# Nanobody against HicB: questions at the interface

The target is the antitoxin HicB from Sutterellaceae.

Target sequence: MFYGLKTEVVDGKVMCTCRDIPECVYDAPTVEEGEKFAAQAFPAALELFYRRKRAIIPLPSPLQEGEIPIRVPTRVQGKILLWNYMIENRYRLSDLSRLLNISATQVQRFVDLSKDGASMEAIDDALDVLGAHFTLTLQKR

Starting nanobody, numbered sequentially along the chain: QVQLVETGGGLVQPGGSLRLSCTASGFPYSFNFMTWYRQAPGKQRELVAVIASRSDATNYTDSVRGRFTISRDNTKNMVYLQMNSLKPEDTAVYYCNVPFSSSWGQGTQVTVSS

A model of the two together, with the target as the first chain:
Amino acid sequence: MFYGLKTEVVDGKVMCTCRDIPECVYDAPTVEEGEKFAAQAFPAALELFYRRKRAIIPLPSPLQEGEIPIRVPTRVQGKILLWNYMIENRYRLSDLSRLLNISATQVQRFVDLSKDGASMEAIDDALDVLGAHFTLTLQKR
Amino acid sequence: QVQLVETGGGLVQPGGSLRLSCTASGFPYSFNFMTWYRQAPGKQRELVAVIASRSDATNYTDSVRGRFTISRDNTKNMVYLQMNSLKPEDTAVYYCNVPFSSSWGQGTQVTVSS
Repeated sequence: MFYGLKTEVVDGKVMCTCRDIPECVYDAPTVEEGEKFAAQAFPAALELFYRRKRAIIPLPSPLQEGEIPIRVPTRVQGKILLWNYMIENRYRLSDLSRLLNISATQVQRFVDLSKDGASMEAIDDALDVLGAHFTLTLQKR
Repeated sequence: QVQLVETGGGLVQPGGSLRLSCTASGFPYSFNFMTWYRQAPGKQRELVAVIASRSDATNYTDSVRGRFTISRDNTKNMVYLQMNSLKPEDTAVYYCNVPFSSSWGQGTQVTVSS
């Protein structure tokens, strides 16, 4: 899962934007620094402006020419897919807490993009009790 | 060094208002979204509000939605939290921050009491 980073030099700074995450706009001193920060900024914007709003998290559009591909960590990708599946199918976190017999605090770790914790296996097990599973595809760089 | 300075806290009666202010400096880049957190005694720090600078997008925790307003002045690098209709459960130390920062300011105390 790759989001496109757009960069533009404006007034001696690099303005960084993402088409799929309009709330995520920042300035960096260089393109390299802008790219490094995107790995933190994109999951943060998705958490703060989508998941915490109980909205569908926007998935990346196909990359356009000139965009820098920003890879979202696989575990964060898993959380995005679990969350969107739950929203689309009207599952609540309390349903998952009940089906997995775990605390509400533990269930938050499965969907909060800003928290470490839930393994890919745990996220797939959560999908299993909700009637879904991951399928994995390898993509060459 | 990263520096976060919160001001504007105080003692107020229930139903009253306060306006908090925040400055952030020492980051290697300009963040486009700033957050307010609060921590009551014996509780974990919780998100209160977030603002994105260019889209004017905001979000709030449910307990403050409709009472608190986050705003930003990018020319002054200032973020504000207007708190209206304050309740005793809003009593906490309020902090501003940016995503993924491990640095915290001293915060500003808000006490809502009759």

Every structure and every verdict on binding here is computed from modelled interfaces, not measured in an experiment.

## CDR1 and its neighbour V50

Q: What is the expected effect of the CDR1 mutation Y29->R on binding?

A: It is expected to diminish binding. In the starting design, the first incumbent, Y29 rests against the target's A28, P29 and F37. With arginine, the model finds no placement it can trust, so the new contacts cannot be read. A likely reason is that a charged, flexible chain suits this largely nonpolar patch less well than an aromatic ring. The incumbent keeps Y29.

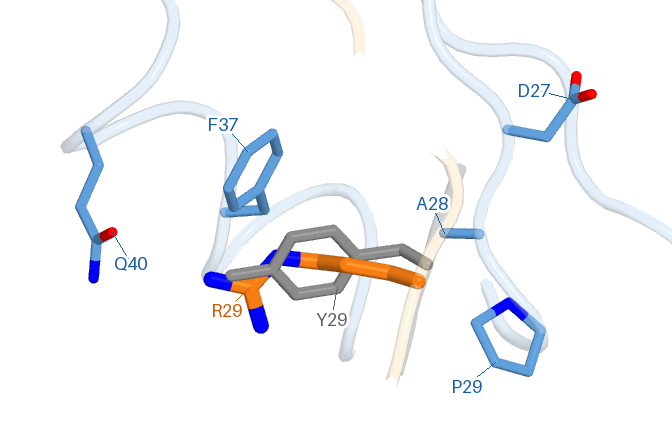
Close-up of Y29->R near the target's D27, A28, P29, F37 and Q40, with the old side chain gray, the new one orange and the target's residues blue. Here and below, any dashes link polar atoms that lie close in one sampled model; only those that persist from model to model count as bonds in the text.

Q: Is the Y29->H mutant predicted to strengthen or weaken binding to the target?

A: It is predicted to weaken it. Histidine loses the contacts with A28, P29 and F37 and only grazes the target's D27. Nearby, the binder's N32 also stops packing against V25. Histidine is aromatic too, but its ring is smaller and more polar, which probably leaves the nonpolar patch poorly covered. Tyrosine stays.

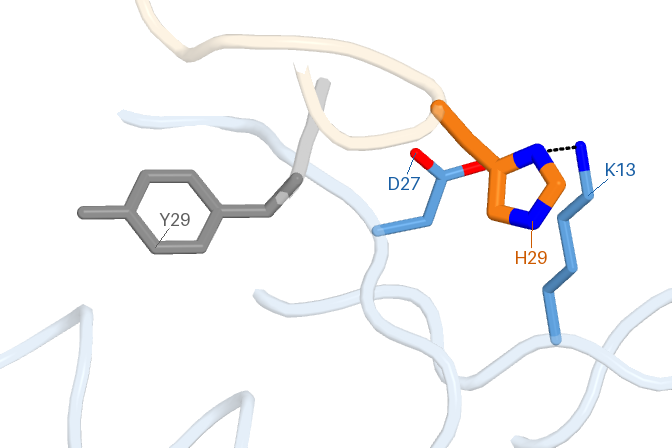
Close-up of Y29->H near the target's K13 and D27, with the old binder laid onto the new pose.

Q: Does the CDR2 mutation V50->I hurt the binder's predicted binding?

A: Yes, by a large margin. V50 packs against the target's L48 and F49, on a helix. Isoleucine is just as nonpolar and only slightly larger, yet the model no longer gives a dependable pose. Perhaps there is little room for extra bulk here, but the contacts cannot confirm that. The incumbent keeps V50.

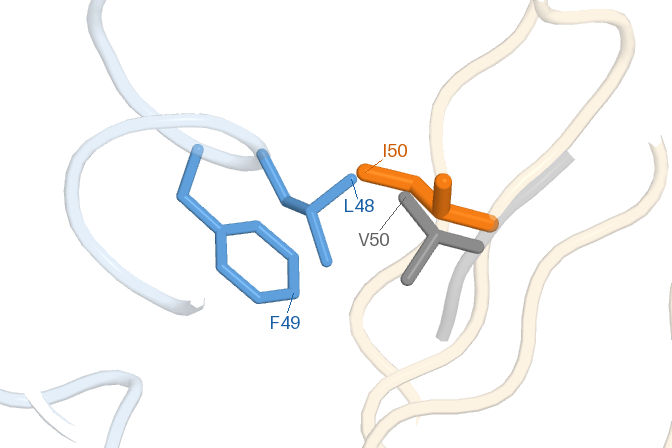
Close-up of V50->I near the target's L48 and F49.

Q: Back at position 29, what is the expected effect of Y29->L on binding?

A: It is expected to diminish binding. Leucine is nonpolar, as are A28, P29 and F37, which tyrosine touches, but again no reliable pose emerges. Greasiness alone therefore seems insufficient at this position; the broad aromatic ring may be what matters. Y29 remains in the incumbent.

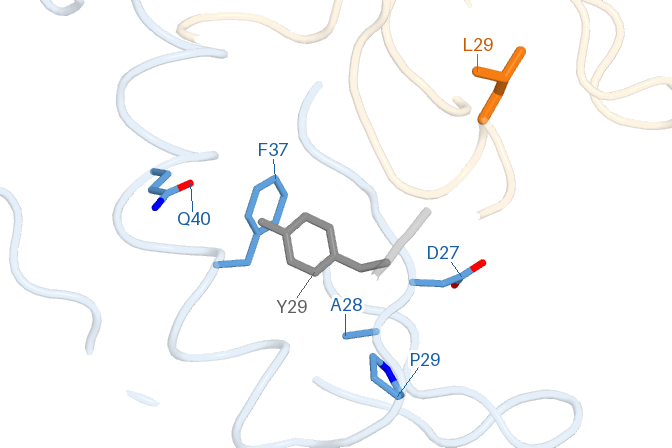
Close-up of Y29->L near the target's D27, A28, P29, F37 and Q40, with the mutant laid onto the earlier design's pose.

Q: Is the CDR1 mutant N32->H predicted to strengthen or weaken binding?

A: Neither; predicted binding stays about the same. The side chain of N32 hydrogen-bonds to the backbone of the target's V25 and packs against that residue. Histidine gives up the hydrogen bond but still packs on V25 and adds Y26. The added packing may offset the lost bond. With no predicted gain, the mutation is not carried forward.

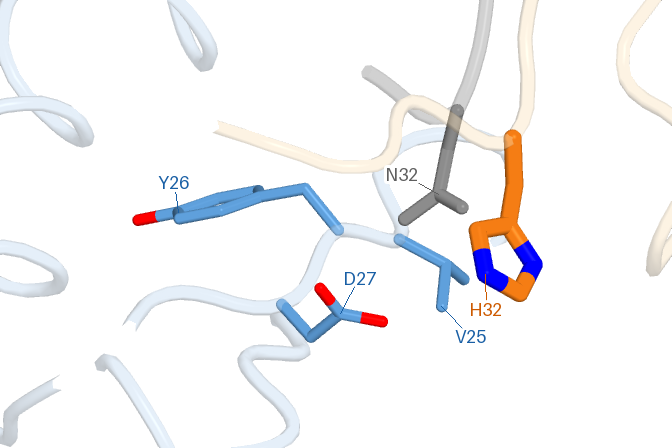
Close-up of N32->H near the target's V25, Y26 and D27.

## CDR3 and CDR2 across the helix

Q: Does the CDR3 mutation P99->Y hurt the binder's predicted binding?

A: No, it is predicted to help. P99 makes only slight contact with the target's A44 and L48, whereas tyrosine packs against both. There are costs elsewhere: N32 loses its packing on V25, and the binder's L47 loses L48 and R52. The larger aromatic surface on the helix plausibly outweighs them. Y99 joins the incumbent.

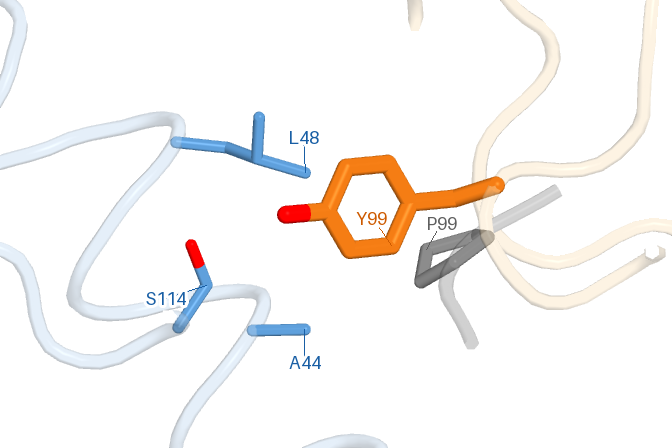
Close-up of P99->Y near the target's A44, L48 and S114.

Q: What is the expected effect of the CDR2 mutation A52->N on binding?

A: It is expected to enhance binding. A52 packs against the target's F49; in its place, the asparagine side chain hydrogen-bonds to the backbone of the target's E23. A salt bridge between the binder's D62 and the target's R54 also appears. Alanine has no polar group to offer E23, so the new bond is a reasonable source of the gain, though the salt bridge may share in it. N52 is carried forward alongside Y99.

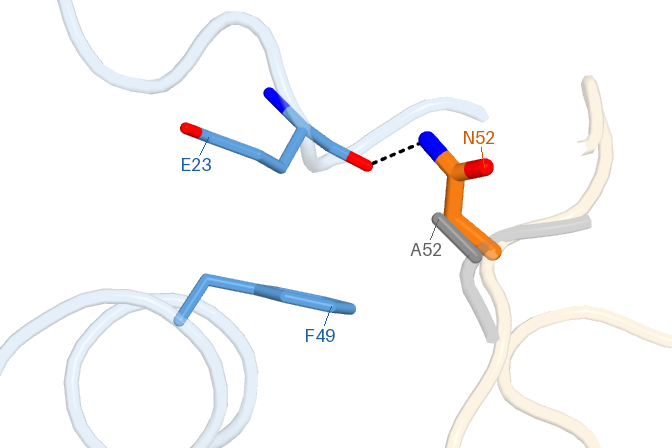
Close-up of A52->N near the target's E23 and F49.

Q: Is the CDR3 mutant F100->Q predicted to strengthen or weaken binding?

A: It is predicted to strengthen it. This is surprising at position 100 itself: F100 packs against the target's F37, Q40, A41 and A44, while glutamine makes only light contact with Q40, A44 and S114. Next door, however, Y99 gains both packing and a hydrogen bond with S114. Those gains may compensate, but the contacts do not settle it. The incumbent now carries Y99, N52 and Q100.

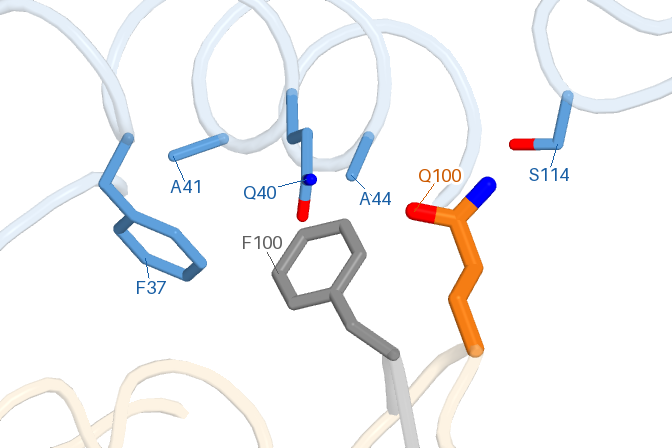
Close-up of F100->Q near the target's F37, Q40, A41, A44 and S114.

Q: Does the CDR2 mutation N59->S hurt the binder's predicted binding?

A: Yes, it is predicted to weaken it. Serine keeps the side-chain hydrogen bond to the backbone of the target's L48, but swaps packing on K53 for packing on F49. Serine is shorter, so it probably covers K53 less well. N59 stays.

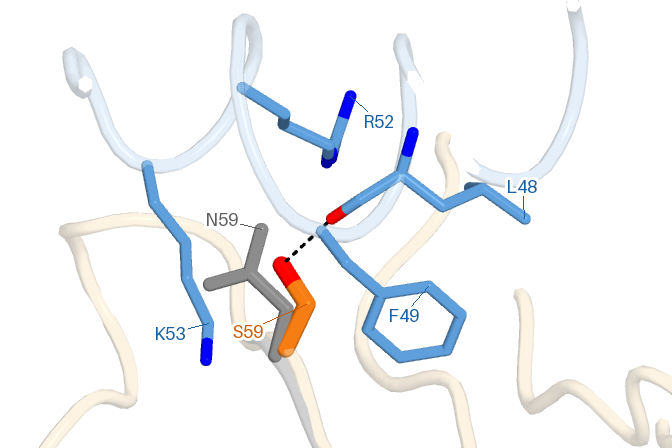
Close-up of N59->S near the target's L48, F49, R52 and K53.

Q: What is the expected effect of the CDR2 mutation A57->L on binding?

A: It is expected to diminish binding severely. A57 packs against the target's E23 and F49; leucine keeps only E23. Losses spread further: F33 lets go of C24, the backbone of T58 loses its hydrogen bond to K53, and Y99 no longer packs on S114. The bulkier side chain probably disturbs a close fit. The incumbent keeps alanine.

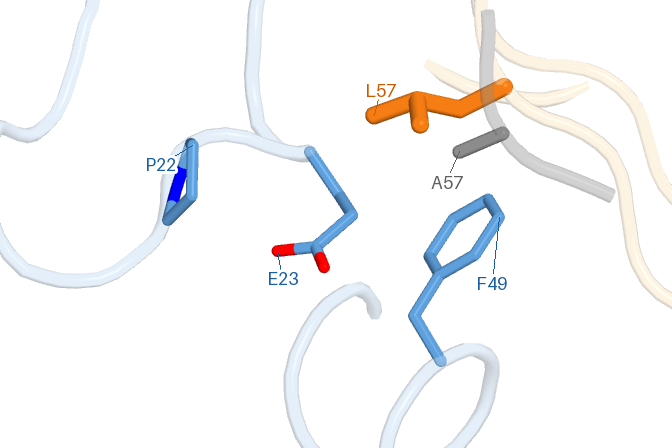
Close-up of A57->L near the target's P22, E23 and F49.

## Around S114, E23 and the helix face

Q: Is the Y99->F mutant predicted to strengthen or weaken binding?

A: It is predicted to weaken it. Phenylalanine keeps the packing on the target's A44, L48 and S114, but it lacks tyrosine's hydroxyl, and the hydrogen bond to S114 disappears. That loss is the simplest explanation. Y99 stays.

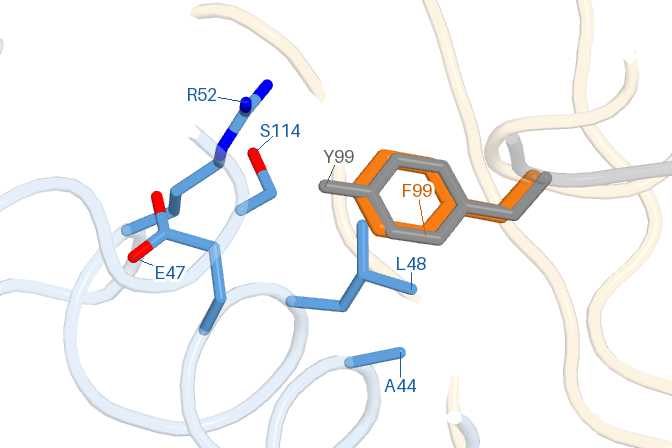
Close-up of Y99->F near the target's A44, E47, L48, R52 and S114.

Q: Does N52->S hurt the binder's predicted binding?

A: Yes, it is predicted to hurt it greatly. N52 hydrogen-bonds to the backbone of E23 and packs against F49, while serine brushes both without making either interaction. Y99 also loses its packing on S114. Serine is polar too, but it is probably too short to replace asparagine here. N52 remains.

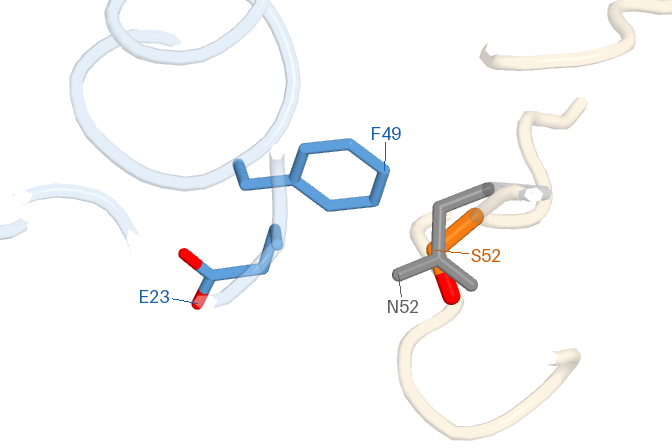
Close-up of N52->S near the target's E23 and F49.

Q: What is the expected effect of the CDR1 mutation F33->H on binding?

A: It is expected to diminish binding substantially. F33 packs against the target's C24, A44, A45, L48 and F49; histidine retains only F49. The hydrogen bond between Y99 and S114 goes as well. A smaller, more polar ring is likely a poor substitute in such a nonpolar setting. The incumbent keeps F33.

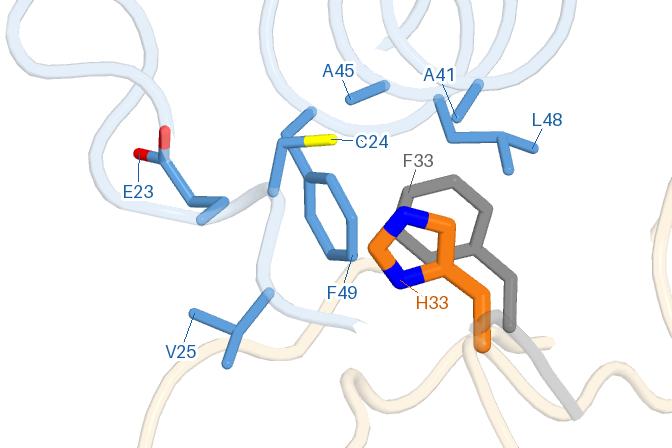
Close-up of F33->H near the target's E23, C24, V25, A41, A45, L48 and F49.

## The stretch from E23 to P29

Q: Is the Y29->W mutant predicted to strengthen or weaken binding?

A: Neither; predicted binding is about the same. In the current incumbent, Y29 packs only on the target's P29. Tryptophan reaches D27 and A28 as well, but N32 loses its packing on F37. Gain and loss may cancel. Another large aromatic ring appears tolerated, but tyrosine is retained.

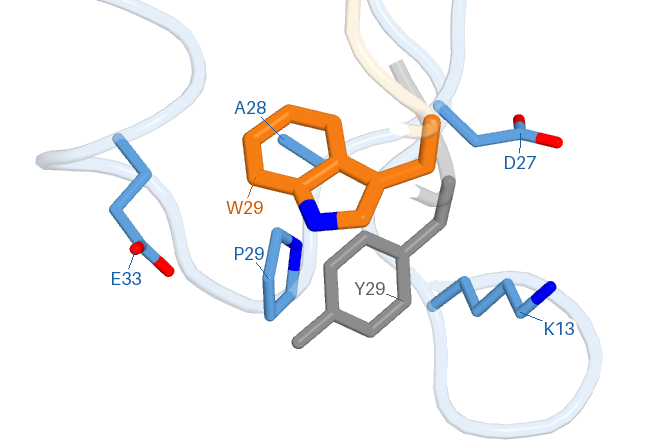
Close-up of Y29->W near the target's K13, D27, A28, P29 and E33.

Q: Does the CDR2 mutation S53->E hurt the binder's predicted binding?

A: Yes, severely. The side chain of S53 hydrogen-bonds to the backbone of the target's V25. Glutamate loses that bond and places its negative charge near the target's D27, which is also negative. N32 loses F37, and N52 loses F49. Charge repulsion is a likely contributor. S53 stays.

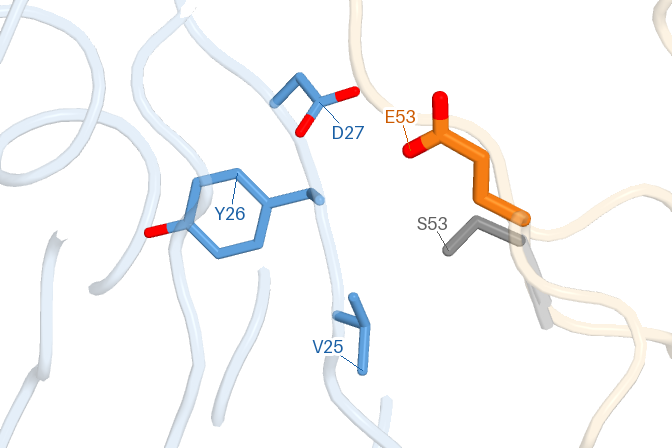
Close-up of S53->E near the target's V25, Y26 and D27.

Q: What is the expected effect of A57->V on binding?

A: It is expected to diminish binding markedly. Valine packs against E23 and F49 just as alanine does, so the listed contacts do not explain the drop. Its extra bulk may strain a tight spot, but that is only an inference. Alanine stays.

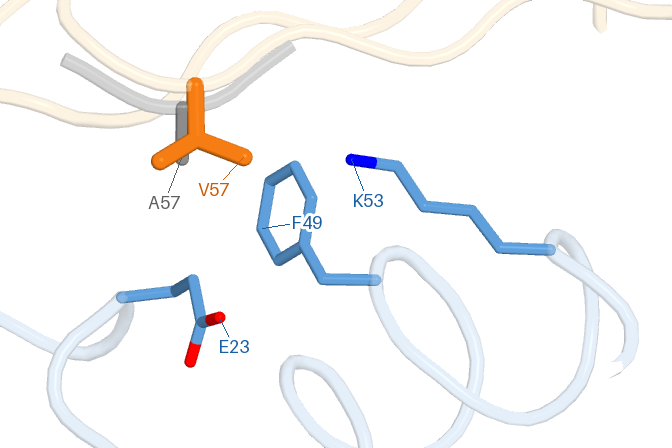
Close-up of A57->V near the target's E23, F49 and K53.

## The final design

The overall best is the incumbent carrying P99->Y, A52->N and F100->Q, and it is predicted to bind far better than the starting design.

Final sequence: QVQLVETGGGLVQPGGSLRLSCTASGFPYSFNFMTWYRQAPGKQRELVAVINSRSDATNYTDSVRGRFTISRDNTKNMVYLQMNSLKPEDTAVYYCNVYQSSSWGQGTQVTVSS

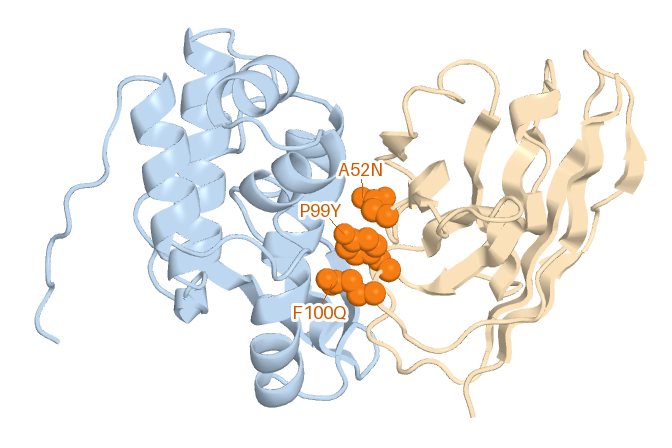
The whole final complex, with the target pale blue, the binder pale orange and the side chains that differ from the start shown as orange spheres.

## What this target wants from a binder

The predictions favor aromatic side chains at three binder positions. Position 29 wants a large ring beside P29: tyrosine and tryptophan score alike, while arginine, histidine and leucine do worse. Position 33 favors phenylalanine over histidine against the nonpolar helix face. Position 99 favors tyrosine, whose ring covers A44 and L48 and whose hydroxyl appears to matter at S114.

CDR2 calls for polar side chains of the right length. Asparagine beats both alanine and serine at 52, near E23 and F49, and beats serine at 59, near L48 and K53. At 53, small, uncharged serine suits V25; avoid a negative charge near D27.

Avoid added bulk at 50 and 57, where even modest enlargement is predicted to be costly. Position 32 looks more forgiving, since histidine matches asparagine in the starting design. At 100, glutamine outscores phenylalanine with Y99 present, but the reason remains uncertain.